# Tuning a nanobody against a bacterial zinc finger protein

The most distinctive residue at this site is an arginine in a loop of the target, a bacterial zinc finger protein. The starting nanobody's CDR3 meets it twice over, with hydrogen bonds to its backbone and a salt bridge to its side chain.

Target: MAVELKEMVCITCPLGCRLELEIENGDIKAVYHHSCKRGIEYARQEYYDPRRMVTATASIEHGVMKRIPVRTSEPIPIKHINALLNAIYRLQLEAPLQIGTPVIRNFAGTGIDVITTRNLETIEEGC

Starting nanobody: QVQLQESGGGLVQAGGSLRLSCAASGHSISTLTTGWFRQAPGKEREFVGAIINIVDSTSYADSVKDRFTISRDNAKNTVYLEMNNLKPEDTAVYYCAAVRYIIDFNTERIEYNYWGQGTQVTVSS

This is the structural model for those sequences.
Amino acid sequence: MAVELKEMVCITCPLGCRLELEIENGDIKAVYHHSCKRGIEYARQEYYDPRRMVTATASIEHGVMKRIPVRTSEPIPIKHINALLNAIYRLQLEAPLQIGTPVIRNFAGTGIDVITTRNLETIEEGC
Amino acid sequence: QVQLQESGGGLVQAGGSLRLSCAASGHSISTLTTGWFRQAPGKEREFVGAIINIVDSTSYADSVKDRFTISRDNAKNTVYLEMNNLKPEDTAVYYCAAVRYIIDFNTERIEYNYWGQGTQVTVSS
């Protein structure tokens, strides 16, 4: 039987409440020092399923640039980030691409895509 | 052009095992997503499973989950379908299919561009 206290700052509003989470046997027992129920929901989300937006670049052939910026369509569970970055690193895309194009779909069954964040045109040949 | 050739089909008793091979040429399997499909007489072609080789991720249809395993050998440029505990309803022509440079975890819905000729698997009771 283990009881732990964890601290975090709620970022759902400008107040920036300093939360304390009482953890018993891996579960949130109580959340202290919140100013509203959003602080409780934030604590639950951050403790049980922390997620982050991920940005990176991917390799692209025949483009005016050799790399194209990409991002996740939604915040992705932190536990998936290393595998996601490895997948992005191994991509070999082909120009042209439009902004918002999914280059990885439904990563690891999460429903989350990796999409391009700019247009990237093909290099013109034969000038 | 990716060319795919299935092999390893044949007749096997119910409860038995069989390993199919899908040899690729013209392109490295390291950049492919490879799917396995099957078609029994008079039925529509159905998804069996797939491997996204770039990320070494496999997926399977519910009807074959836990009985079939997809693997690969990059040195031989070959994808395998190991079929265990075979049942008469597994009787079909098995096809491998591939698509280049796609990372799409909705592997059943991918429009595969390259297809093999198929290999017959017959499971007797």

All structures and outcomes here come from a prediction model, so real binding could differ. Numbering is sequential along each chain, with no antibody scheme applied.

That arginine is the target's Arg105, and the binder's Ile103, Asp104 and Phe105 run alongside it. The binder's Ile54 and Val55, in CDR2, rest on the target's helical Arg90 and Ala87, respectively. Each round mutates the incumbent, meaning the best design so far.

## Round 1: V55I, F105D, N106Y

There is reason to expect that V55I, F105D and N106Y together make binding much weaker. In the incumbent, Val55 touches the target's Ala87, Phe105 covers target residues Asn106, Phe107 and Ala108, and the binder's Asn106 hydrogen-bonds to the target's Asn106. The variant has no reliable docking geometry. Putting a charge on a largely nonpolar patch looks costly, but the three mutations cannot be separated.

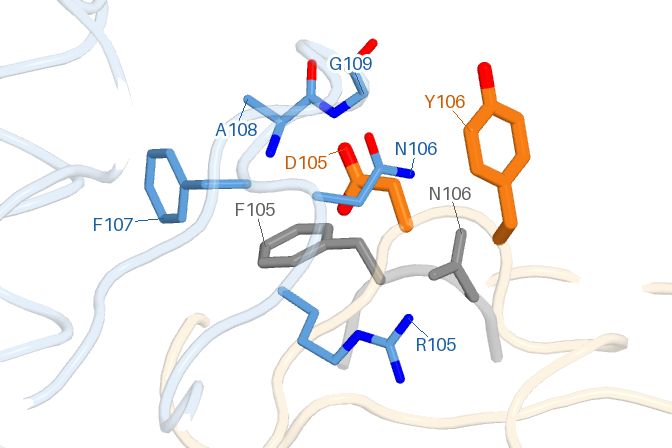
F105D and N106Y near target residues Arg105 to Gly109, with old side chains gray, new ones orange and the target blue. Only one of the repeated predictions is pictured each time, with dashes for its possible hydrogen bonds; a bond that most other predictions lack is treated as absent in the text.

## Round 2: F105Q

F105Q in the binder is expected to lower affinity sharply. Glutamine could in principle keep the backbone hydrogen bond to the target's Arg105, yet the complex no longer settles convincingly. A flexible, polar side chain probably cannot replace the ring lying against the target's Phe107 and Ala108.

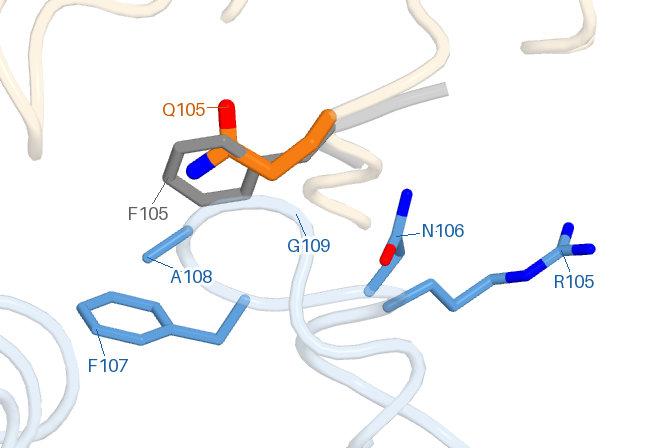
F105Q beside target residues Arg105 to Gly109.

## Round 3: F105V

The predicted affinity of the F105V variant comes out far behind the incumbent's. Again there is no trustworthy placement. Valine is hydrophobic but short, which suggests that covering the target's Asn106 to Ala108 also takes size or a flat surface.

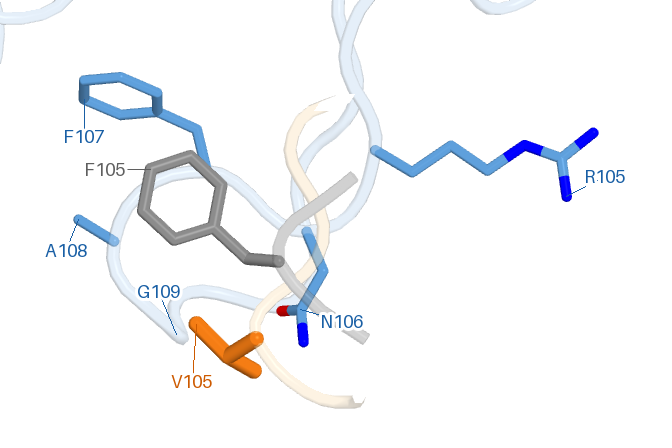
F105V beside target residues Arg105 to Gly109.

## Round 4: D104L

We can expect D104L to make binding much weaker. The binder's Asp104 lies against the target's Arg105 and forms a salt bridge with it. Leucine is similarly branched but offers the arginine no polar partner, a plausible reason why the binding mode becomes uncertain.

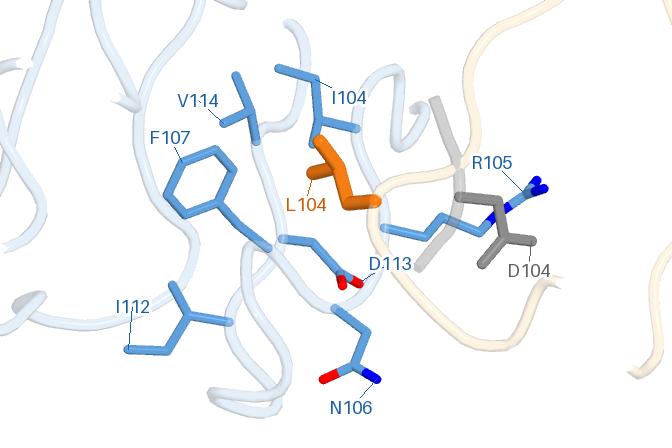
D104L, laid onto the earlier design's pose, with target residues including Ile104, Arg105 and Asn106.

## Round 5: Y101N

Y101N is expected to raise affinity for the target. In CDR3, Tyr101 only grazes the target's Gln92, whereas Asn101 sits against the target's Leu93 and Glu94 and hydrogen-bonds to the Glu94 backbone. The small amide seems to allow a closer fit.

Elsewhere, the binder's Thr31 reaches the target's Gln92, Ile54 reaches the target's Leu91, and Arg100 forms a salt bridge with the target's Glu94. This variant becomes the incumbent.

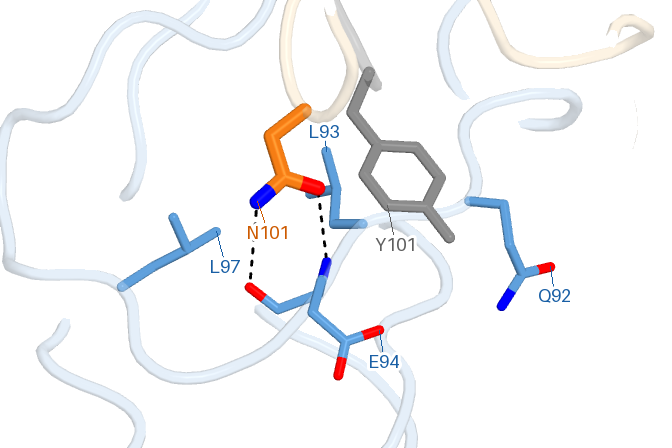
Y101N near the target's Gln92, Leu93 and Glu94, with the old binder laid onto the new pose.

## Round 6: T34I

The modelled affinity of the T34I variant comes out about even with the incumbent's. Neither side chain at this CDR1 position makes lasting contact with the target. The binder's Ile103 picks up the target's Ala87, while Thr31, Ile54 and Asn101 let go of the target's Gln92, Leu91 and Leu93, respectively. The mutation is not kept.

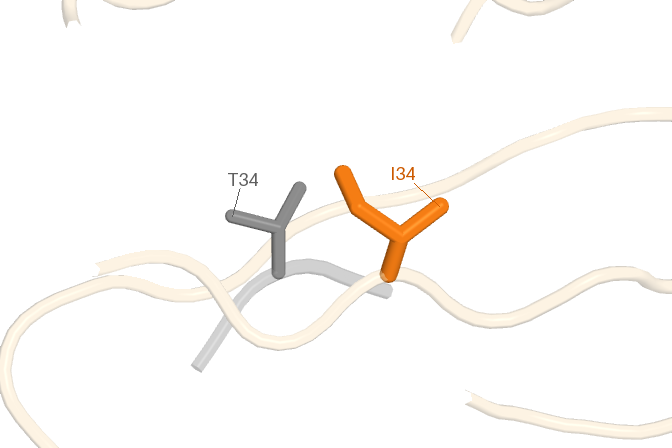
T34I, with no target residue close enough to draw.

## Round 7: D104E

There is reason to expect that D104E makes binding much weaker. In this incumbent, Asp104 touches the target's Arg105 without a steady salt bridge. Glutamate forms one, but the binder's Asn101 loses its hold on the target's Leu93 and Glu94, hydrogen bond included. Perhaps the longer side chain shifts CDR3. Keeping the charge is evidently not enough.

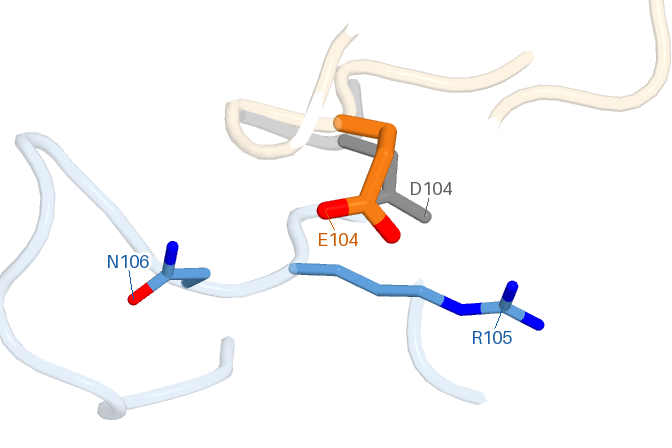
D104E beside the target's Arg105 and Asn106.

## Round 8: D104L

D104L, now alongside Asn101, is expected to lower affinity steeply. The variant cannot be placed with any certainty, even though the aspartate it replaces has no steady salt bridge to the target's Arg105. Taken with the glutamate result, this suggests that both aspartate's short length and its polarity matter.

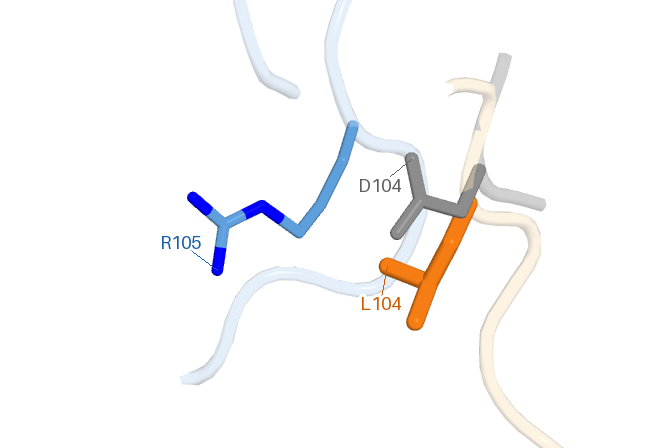
D104L beside the target's Arg105.

## Round 9: F105V

Set against the Asn101 incumbent, the F105V variant comes out far behind in predicted affinity. As in round 3, removing the ring from the target's Asn106, Phe107 and Ala108 leaves no dependable complex. The added contacts near the target's Glu94 apparently cannot compensate.

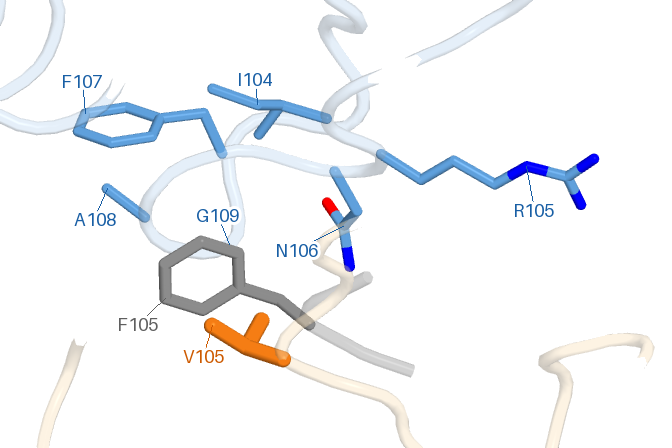
F105V beside target residues Ile104 to Gly109.

## Round 10: V55Y, N101H, I103D

V55Y, N101H and I103D together should, by prediction, make binding much weaker. They put a large ring where valine meets the target's Ala87, replace the amide bonded to the target's Glu94, and introduce a charge where Ile103 nestles against the target's Leu91 and Ile104. No clear binding mode emerges. Burying aspartate is a likely problem, though any of the three could contribute.

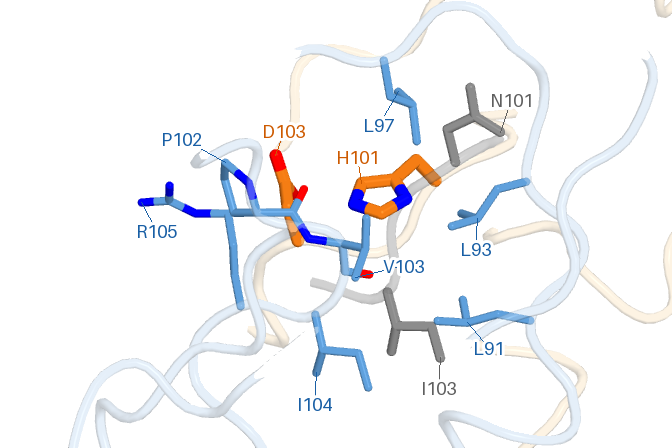
N101H and I103D, laid onto the earlier design's pose, with target residues including Leu91, Leu93 and Ile104.

## Round 11: R100K, I102V, F105M

R100K, I102V and F105M are expected to lower affinity greatly. In the incumbent, Arg100 pairs with the target's Glu94, Ile102 leans on the target's Val103 and Arg105, and Phe105 covers its usual patch. Each swap looks conservative, yet the variant finds no convincing fit. Losing the ring could suffice, given earlier rounds, but methionine is not tested alone.

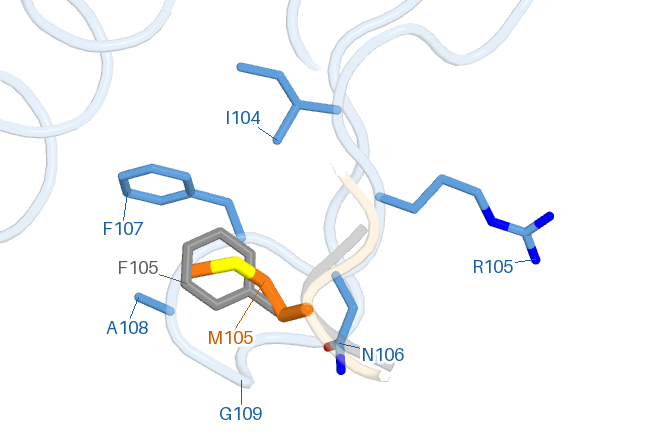
F105M beside target residues Ile104 to Gly109.

## Round 12: T31R

The computed affinity of the T31R variant comes out ahead of the incumbent's. In CDR1, Thr31 simply touches the target's Gln92. Arginine keeps that contact and adds hydrogen bonds to Gln92 and to the backbone of the target's Arg90. Its reach and hydrogen-bond donors seem well suited to the end of this helix.

The gain comes despite losing the binder's Arg100 salt bridge and the contacts of Ile54 and Asn101 with the target's Leu91 and Leu93, respectively. T31R is carried forward.

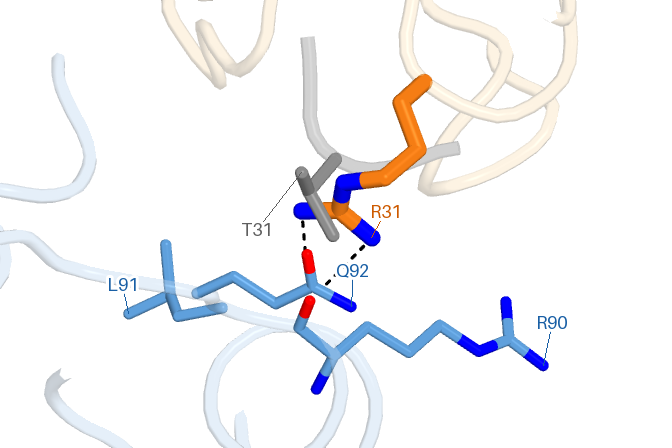
T31R beside the target's Arg90, Leu91 and Gln92.

## Round 13: T34I, R100F, I110L

There is reason to expect that T34I, R100F and I110L together make binding stronger. None of these positions holds a steady target contact before or after, although the binder's Asn101 gains a hydrogen bond to the backbone of the target's Gln92. An indirect effect on loop shape is possible, but the contacts do not show which mutation helps. All three join the incumbent.

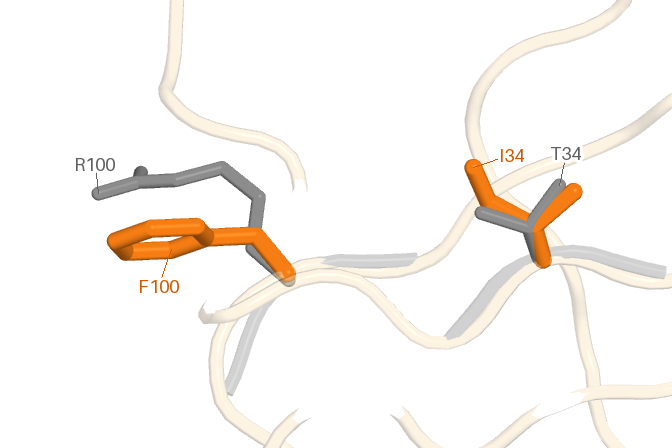
T34I and R100F, with no target residue close enough to draw.

## Round 14: V55L, N101F, I103V

V55L, N101F and I103V are expected to lower affinity substantially. Leu55 keeps the target's Ala87 and adds contact and a backbone hydrogen bond with the target's Arg90. However, Phe101 makes no lasting contact where asparagine bonded to the target's Gln92, and Val103 falls short of the target's Ala87 and Leu91.

The binder's Arg31 also loses its bond to the target's Arg90. These losses seem to outweigh the gains, including new contacts by the binder's Ile54 and Phe105, but no single mutation can be blamed.

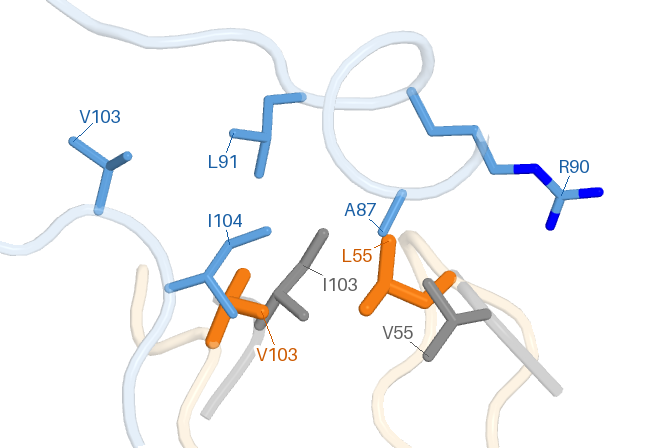
I103V and V55L with target residues including Ala87, Arg90, Leu91 and Ile104.

## Round 15: I103L

The predicted affinity of the I103L variant comes out far behind the incumbent's. Leucine retains the target's Leu91 and Ile104 and the backbone bond to Arg105, but misses Ala87. Although the binder's Phe105 gains the target's Ile104, Arg31 loses its bond to the target's Arg90 and its close fit against Gln92, and Ile54 no longer rests on that arginine. Moving one methyl group apparently changes how the whole nanobody sits.

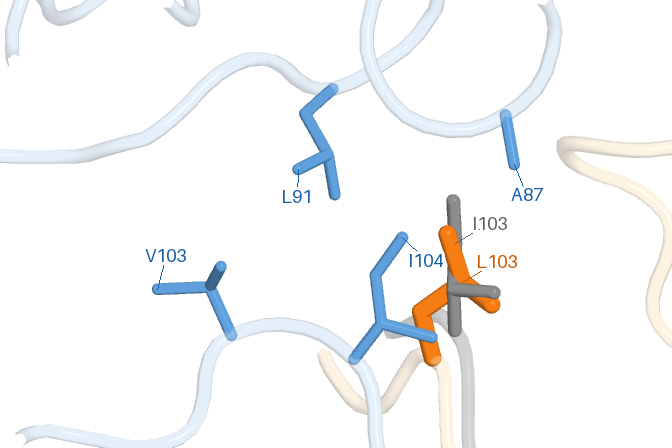
I103L among the target's Ala87, Leu91, Val103 and Ile104.

## Round 16: V55M, D104V, N106D

We can expect V55M, D104V and N106D to make binding much weaker. They alter the binder's contacts with the target's Ala87, Arg105 and Asn106, respectively, and leave the docking unresolved. A nonpolar residue replacing Asp104 echoes the leucine rounds, though the other two mutations may contribute.

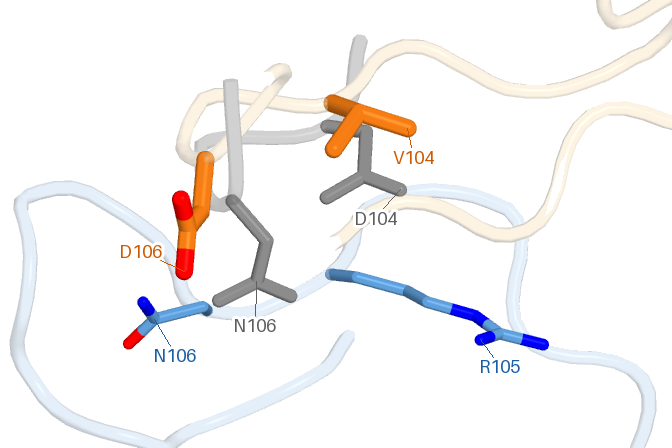
N106D and D104V beside the target's Arg105 and Asn106.

## The best design and what this target wants

The round 13 design is the best overall, carrying T31R, T34I, R100F, Y101N and I110L. Its interface is confidently modelled, and its predicted binding is far better than the starting nanobody's.

Final nanobody: QVQLQESGGGLVQAGGSLRLSCAASGHSISRLTIGWFRQAPGKEREFVGAIINIVDSTSYADSVKDRFTISRDNAKNTVYLEMNNLKPEDTAVYYCAAVFNIIDFNTERLEYNYWGQGTQVTVSS

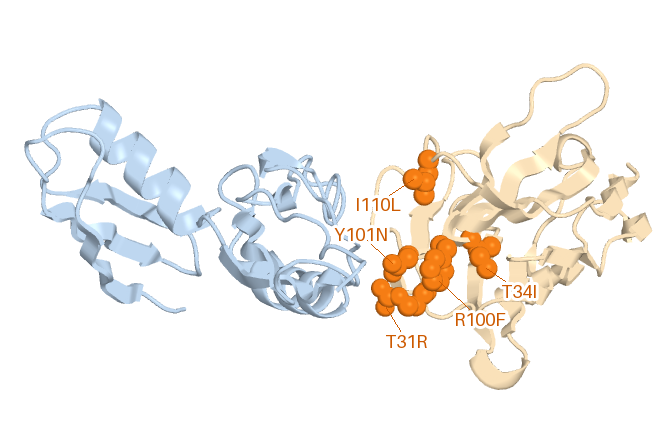
The final complex, with the target pale blue, the binder pale orange and the side chains that differ from the start as orange spheres.

The predictions favor a CDR3 that pairs its backbone with the target's Arg105. Along it, binder position 103 wants isoleucine against the target's Ala87, Leu91 and Ile104. Position 104 wants a short, acidic aspartate beside the arginine, and position 105 wants phenylalanine over the target's Asn106 to Ala108.

Around the target's Arg90 and Gln92, they favor hydrogen-bonding side chains: a long arginine at binder position 31 and a compact asparagine at 101. The binder's Ile54, Val55 and Asn106 complete the interface, though none is tested alone.

The changes to avoid, going by these models, are smaller or polar replacements for the binder's Phe105, longer or nonpolar ones for Asp104, and even a near match such as leucine for Ile103.